Researcher: The target is a DUF3885 domain-containing protein from Gammaproteobacteria. What is its site like?

Modeller: It spans loops, strands and helices, mixing acidic and basic side chains with aromatic ones. Every structure and binding effect we discuss is a computational prediction, not a measurement.

Researcher: The target sequence is: MESIKLEKPVYYNNEFALRFELGPPDVDLWIDREQEVINEKYFNIASERAISIFNSAFISSDEIKICYQIFSDGRKKIKKGDYFFKIFNDLMGKQIEFTEHRDIYSEALERKAYCLKRVTISGLFTSELDVKKMIETLINSDFGIRGPNLRGELYIVNCTKGLVFHIYDDRGMDIASKSKDSLEPIYHEQNKLLLGYDKKHMDSLFS

The starting minibinder, 72 residues long, is: MTLEEFLDRLEEKYGDNPEFRELIRAFKPDSPREISRLLRSLEMHDFLKENGEDPREADKIGELVKEEYRGR

Predicted complex (target, then binder):
């Protein structure tokens, strides 16, 4: 079975994909940029939008796989104490696999042993996720003063529906699939959140 | 390619391009976080695509910068 590539930007790497706006451009990110006072309204809207989109793509009974990866210089690795593992309440009985992957873009640099370090958790169901906690963690990724926070990329694979859910930061996210049919309900339900720049292309694909 | 080399290439190739200058003005990339957010932005990716470039290189370099400025 051919799998979806877990490589960003997921939207440009797949024939069938949707791209959504999260953090609204018309709400200021900072109350006071110099003192680093964050506008919580911005982040609350981003999280609410991402949760809503998640709920269009996943139901409780869907089987999922979680892939977390970091870019590594060969020394950096994913550790058992990393916050990623604290997102989950109980991983007893789940398959947890650590892998290393060649990064083709780093190969062009011809320097050091650059790679992607990945951990994959299989055998989960959507009902086992603390979706709010996970999404808030991803939305904080560019802002180290916000907690909780993750440093790497996290892909949520819906094995039942054959799609990949990826929040790339507070500003936006992609959903990709090998199947147009898997994306069509999400396109309709979340139409107002489709990223405006890409809306025309997505309309031509799903209208 | 290093961040400096990539940014130098962009400036050399697009420094006189009004749309590129507007991106720089709007994003004010004066810190590692803002540089990373510029390189990973939809605006930068669209600019690069419009000019016949692959936005994935900019995205990758932006990710490397993000790894550096995020707490370790």
């Amino acid at each position: 079975m051919e799998s979806i590539k877990l490589e960003k930007p997921v939207y440009y790497n797949n024939e069938f994909a949707l791209r959504f706006e999260l953090g609204p451009p018309d709400v200021d990110l900072w109350i006071d940029r110099e003192q680093e006072v964050i506008n919580e309204k911005y982040f609350n809207i981003a999280s609410e939008r991402a949760i809503s989109i998640f709920n269009s793509a996943f139901i409780s009974s869907d089987e999922i796989k979680i892939c977390y990866q970091i870019f590594s210089d060969g020394r950096k690795k994913i550790k058992k104490g990393d916050y990623f593992f604290k997102i989950f309440n109980d991983l007893m009985g789940k398959q947890i696999e650590f892998t290393e992957h060649r990064d083709i873009y780093s190969e062009a640099l011809e320097r050091k042993a650059y790679c992607l370090k990945r951990v994959t958790i299989s055998g989960l169901f959507t009902s086992e996720l603390d979706v709010k906690k996970m999404i808030e963690t991803l939305i904080n990724s560019d802002f180290g003063i916000r907690g909780p926070n993750l440093r790497g990329e996290l892909y949520i694979v819906n094995c039942t529906k054959g799609l990949v859910f990826h929040i790339y930061d507070d500003r936006g996210m992609d959903i990709a699939s090998k199947s147009k049919d898997s994306l069509e309900p999400i396109y309709h339900e979340q139409n107002k959140l489709l990223l405006g720049y890409d809306k025309k292309h997505m309309d031509s694909l799903f209208s | 390619m290093t961040l400096e080399e990539f940014l130098d290439r962009l400036e050399e190739k697009y420094g006189d391009n009004p749309e590129f200058r507007e991106l720089i003005r709007a994003f004010k990339p004066d810190s590692p976080r803002e540089i990373s957010r510029l390189l990973r932005s939809l605006e930068m990716h669209d600019f690069l695509k419009e000019n016949g470039e692959d936005p994935r290189e900019a995205d990758k370099i932006g990710e490397l910068v993000k790894e550096e400025y995020r707490g370790r």

Each round mutates the incumbent, the best binder so far. Tell me whether D54→E/R70→K affects binding.

Modeller: Binder D54 grazes target Y105, while binder R70 hydrogen-bonds to target N149 and the S141 backbone and rests against R151. It seems to: predicted binding weakens sharply. The variant has no reliable pose, so why these charge-preserving swaps cost so much is unclear.

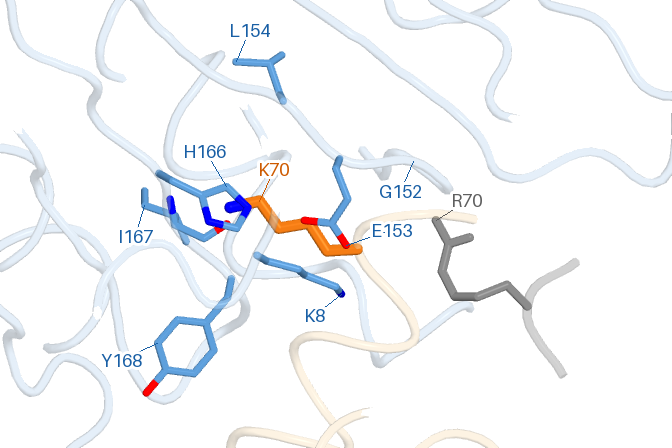
R70→K overlaid on the incumbent's pose, with the old side chain gray, the new one orange and target residues, including K8, E153 and Y168, blue. These views use one predicted model apiece and draw its polar contacts as dashes; the text counts only contacts that most of the models share.

Researcher: What does L42→G/R70→F do to affinity?

Modeller: Binder L42 nestles against target R19, Y168 and L195, and binder R70 meets the target's S141, N149 and R151. Predicted affinity falls steeply, and no clear pose emerges. Glycine may give up packing and loosen helix 4, though phenylalanine could share the blame.

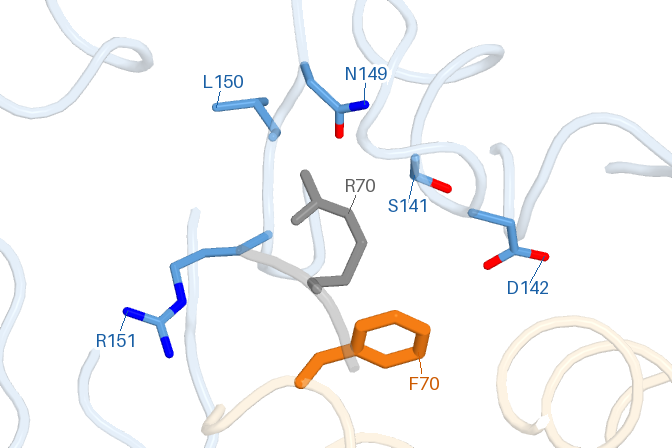
R70→F overlaid on the incumbent's pose, with target S141, N149 and R151.

Researcher: For D46→L/R56→W, which way does binding move?

Modeller: Binder D46 hydrogen-bonds to target Y12 and touches Y197; binder R56 lies against target P9 and hydrogen-bonds to N13. The prediction moves far downward, without a dependable pose. Leucine's side chain cannot hydrogen-bond, and tryptophan may be too bulky.

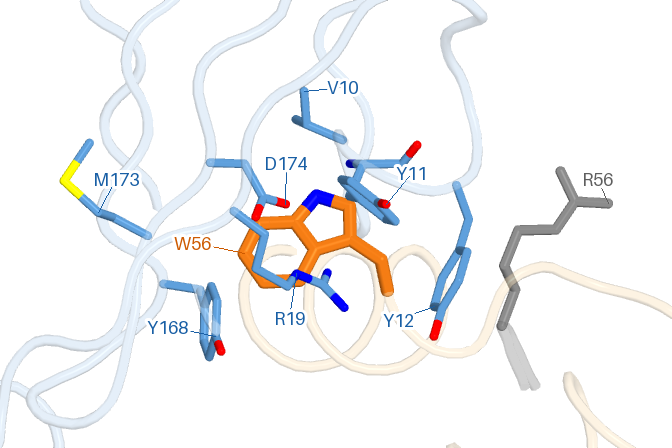
R56→W overlaid on the incumbent's pose, with target Y12, R19 and Y168.

Researcher: I'm considering ordering S41→N/R56→E. Does it bind better or worse than the incumbent?

Modeller: Binder S41, in a loop, brushes target R171, and binder R56 meets target P9 and N13. Much worse, by prediction. The pose is uncertain, but a new acid might be unwelcome near target E7.

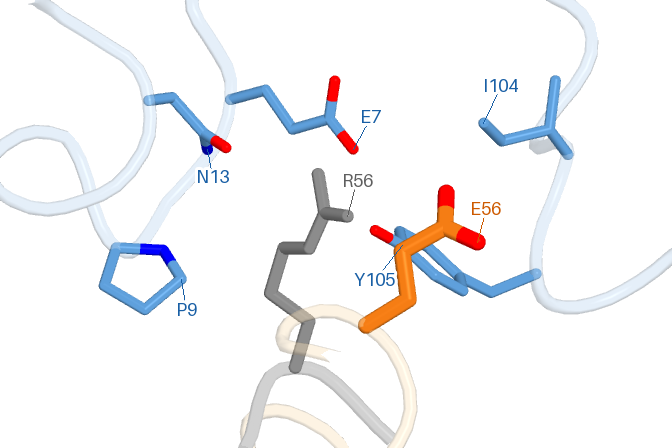
R56→E overlaid on the incumbent's pose, with target E7, P9 and N13.

Researcher: Is S41→I/D59→N likely to gain or lose affinity?

Modeller: Binder S41 and D59 only skim target R171 and K8, respectively. It is expected to lose a great deal. The variant cannot be placed reliably, and such faint original contacts don't explain the loss.

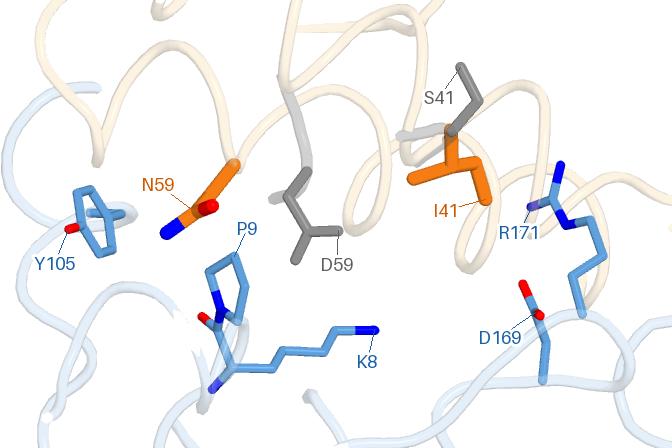
D59→N and S41→I overlaid on the incumbent's pose, with target K8 and R171.

Researcher: Does R56→Y/K66→E affect binding?

Modeller: Both sit in binder helix 5, R56 by target P9 and N13, and K66 hydrogen-bonding to target S141 and salt-bridging D142. It appears to: modelled binding weakens greatly, with no settled pose. Glutamate may repel target D142, although its effect isn't separated from the tyrosine's.

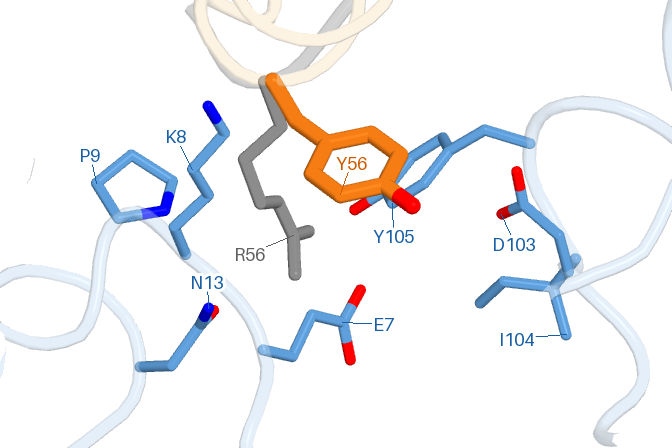
R56→Y overlaid on the incumbent's pose, with target P9, N13 and Y105.

Researcher: What happens to affinity with R40→D/D59→A?

Modeller: Binder R40, in helix 3, forms salt bridges with target D142 and D169, close to R171; binder D59 grazes target K8. Predicted affinity is reduced. The pose is unresolved, but an acid facing those target acids plausibly turns attraction into repulsion.

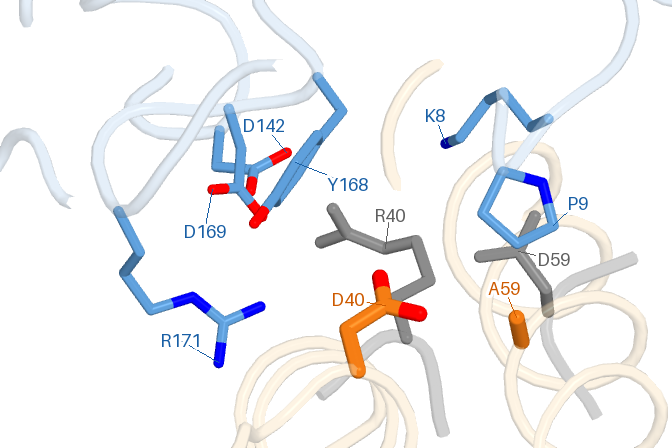
R40→D and D59→A, with target K8, D142, D169 and R171.

Researcher: Give me the direction of any change for S41→T/E63→A.

Modeller: Binder S41 brushes target R171, and binder E63 pairs with target K8 while lying near the like-charged E153. Steeply downward, in the prediction, with no trustworthy pose. Losing the salt bridge may outweigh any relief from repulsion, though threonine could also contribute.

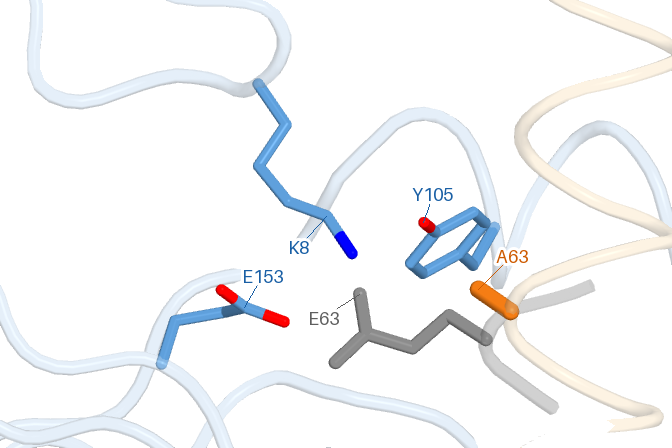
E63→A, with target K8, Y105 and E153.

Researcher: Would F27→L/R56→K bind better or worse?

Modeller: Binder F27, in helix 2, just reaches target R171; binder R56 contacts target P9 and N13. Predicted binding is far worse, so the starting design remains the incumbent. No firm pose shows which mutation is responsible.

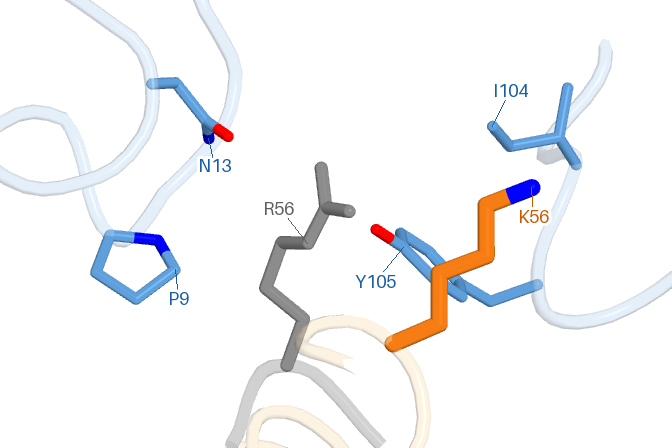
R56→K overlaid on the incumbent's pose, with target P9, N13 and Y105.

Researcher: Assess whether H45→Q/G71→N gains or loses affinity.

Modeller: Binder H45, in helix 4, lightly touches target P9 and Y12, and binder G71 has no lasting contact. It is predicted to gain, and both mutations carry forward. Binder Q45 fits against target P9 and Y168 and hydrogen-bonds to R19 and Y168, whereas binder N71 only grazes target R151. Elsewhere, binder L42, D54 and I61 pick up target G172, Y105 and L109, respectively. Glutamine's flexible amide may reach partners the histidine ring misses, but neither mutation is tested alone.

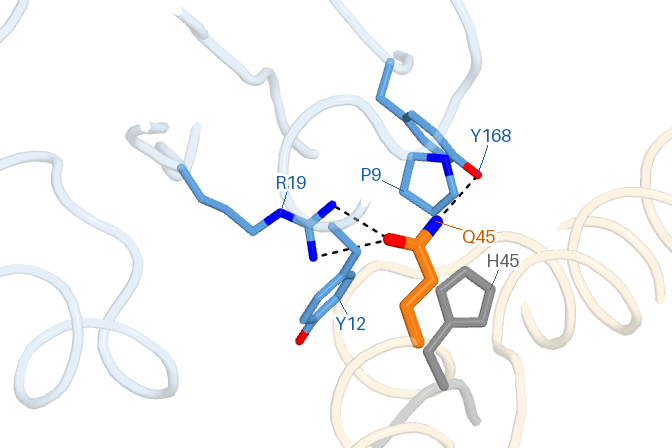
H45→Q, with target P9, Y12, R19 and Y168.

Researcher: Tell me whether D46→S/K60→E changes binding.

Modeller: Binder D46 now salt-bridges target R19 and contacts Y12 and Y197, but sits near the acidic D198. Binder K60 pairs with target D103 and leans on Y105. It seems to: predicted binding improves, making this the incumbent.

Binder S46 hydrogen-bonds to target Y12, R19 and D198 and keeps Y197. Binder E60 meets target F71 and hydrogen-bonds to S106, while binder D54 loses its bond to target Y105. Serine may preserve polar bonding while removing repulsion, though the gain belongs to the pair.

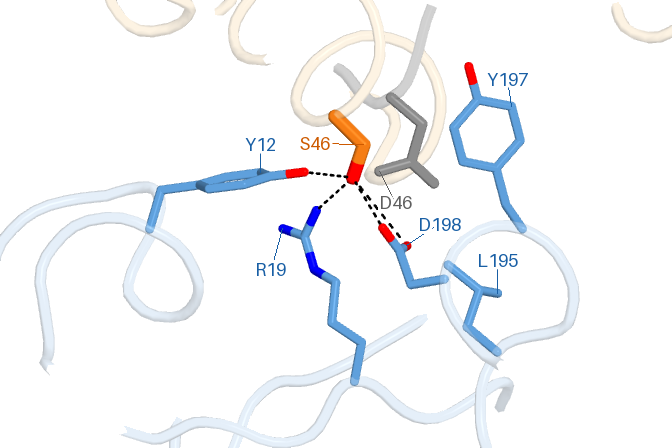
D46→S, with target Y12, R19, Y197 and D198.

Researcher: What does R37→D/E60→Y do to affinity?

Modeller: Binder R37 salt-bridges target D142 and D170, lies against F143 and R171, and has a backbone hydrogen bond with R171. Binder E60 touches target F71 and S106. Computed affinity drops heavily, leaving no reliable pose. Reversing a charge beside those target acids is a likely cause, with tyrosine's share unknown.

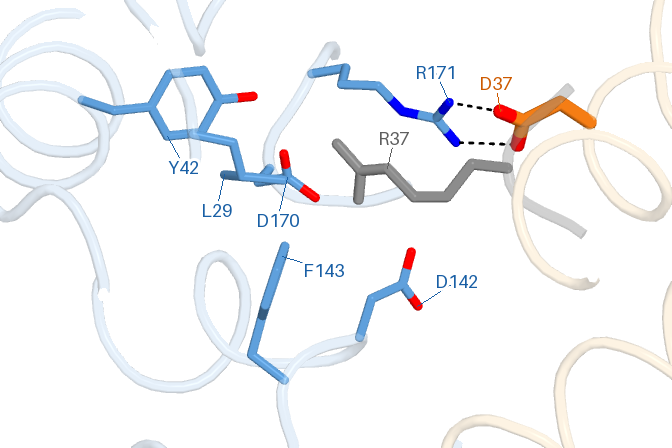
R37→D, with target D142, F143, D170 and R171.

Researcher: In which direction does A26→R/E34→D take binding?

Modeller: Binder A26, in helix 2, has no stable contact, and binder E34, in helix 3, skims the target's R33. Strongly upward, by prediction, and both mutations are kept. Binder R26 only brushes target P25. Binder D34 now salt-bridges target R33, while binder D30 loses that pairing. The shorter acid may position its charge better, but an exchanged salt bridge doesn't fully explain so large a gain, and the mutations aren't separated.

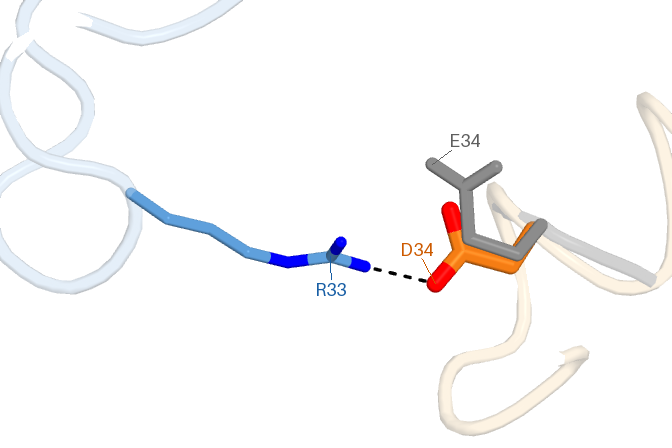
E34→D, with target R33.

Researcher: If I order K49→A/E67→Y, should I expect better or worse binding?

Modeller: Binder K49 rests on target Y12, and binder E67 salt-bridges target R151. Worse; predicted binding drops. Binder A49 still touches target Y12, while binder Y67 settles against target F71. That aromatic contact may not repay the lost charge pairing, although alanine's smaller surface could matter too.

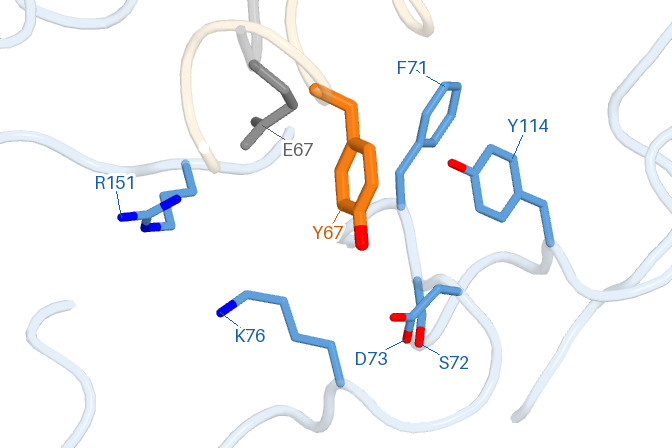
E67→Y, with target F71, K76 and R151.

Researcher: Is a gain or a loss likelier for R56→H/R70→H?

Modeller: Binder R56 now salt-bridges target E7. Binder R70 hydrogen-bonds to target S141 and N149 and lies against D142, G144 and the like-charged R151. Likely neither; predicted affinity holds, and the incumbent stays. Binder H56 only grazes target Y105 and E107, and binder H70 skims target S141, F143, G144 and R151. Reduced repulsion might offset the lost bonds. In this background, neither arginine appears indispensable.

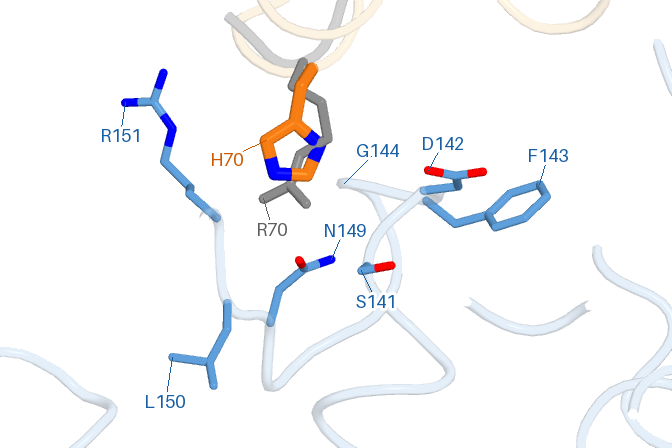
R70→H, with target S141, G144, N149 and R151.

Researcher: Does D59→E/R70→Y alter binding?

Modeller: Binder D59 now salt-bridges target K8, and binder R70 has the contacts just described. It seems to: modelled binding weakens. Binder E59 keeps the bridge, and binder Y70 hydrogen-bonds along the target backbone from S141 to G144. However, binder E67 loses its bridge to target R151, and binder E19 its packing against target Y197. Accommodating the new side chains may cost more elsewhere than it earns locally.

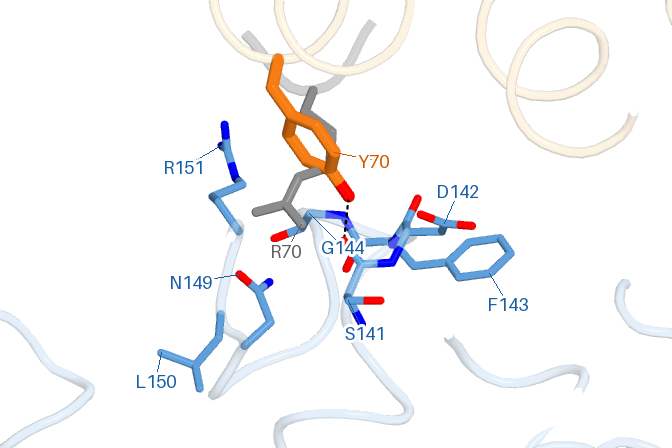
R70→Y, with target S141, D142, F143, G144 and R151.

Researcher: How does affinity respond to E43→R/Q45→K?

Modeller: Binder E43 lies against target Y197; binder Q45 touches target P9 and Y168 and hydrogen-bonds to R19. Predicted affinity is greatly reduced. Binder R43 retains target Y197, but binder K45 keeps only target P9, and binder L42 loses its backbone bond with target R19. Added positive charge near that arginine may unsettle helix 4.

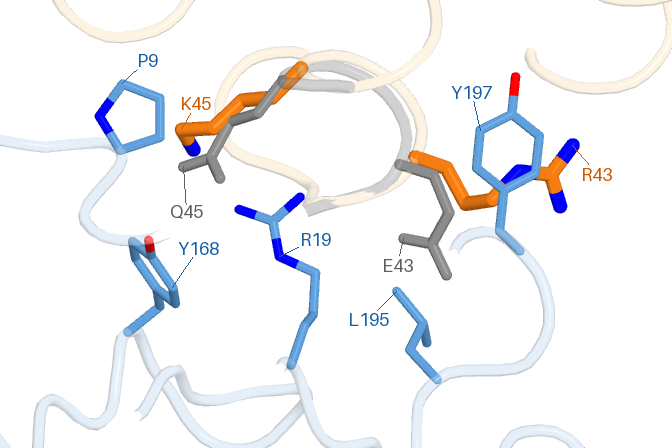
Q45→K and E43→R, with target P9, R19, Y168 and Y197.

Researcher: Which design comes out best overall?

Modeller: The one carrying A26→R/E34→D/H45→Q/D46→S/K60→E/G71→N, predicted to bind far better than the start, with a confidently modelled interface. Its sequence is: MTLEEFLDRLEEKYGDNPEFRELIRRFKPDSPRDISRLLRSLEMQSFLKENGEDPREADEIGELVKEEYRNR

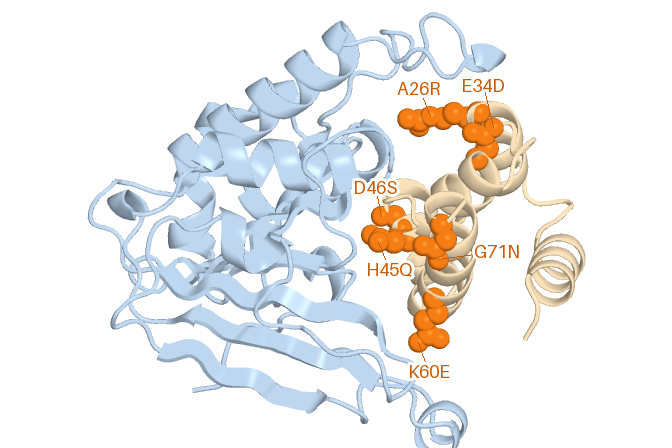
The final complex, with the target pale blue, the binder pale orange and side chains that differ from the start as orange spheres.

Researcher: So what does this target want from a binder?

Modeller: The predictions favor charges matched patch by patch. In helix 3, binder R37 and R40 face the acidic cluster of target D142, D169 and D170, while binder D34 pairs with target R33. In helix 5, acids at binder 59 and 63 meet target K8, and one at binder 67 meets target R151.

In helix 4, they favor hydrophobic binder L42 against target Y168 and L195, with neutral hydrogen-bonding side chains nearby: binder Q45 by target R19, and binder S46 among target Y12, R19 and D198. Binder 56 and 70 keep their arginines, though histidines are tolerated together in the improved design.

They disfavor variants with acids at binder 37 or 40, glycine at 42, positive charges at 43 and 45, uncharged replacements at 59, 63 or 67, or large aromatics at 56 or 70. Since every mutation comes paired with another, each single-position preference remains an inference.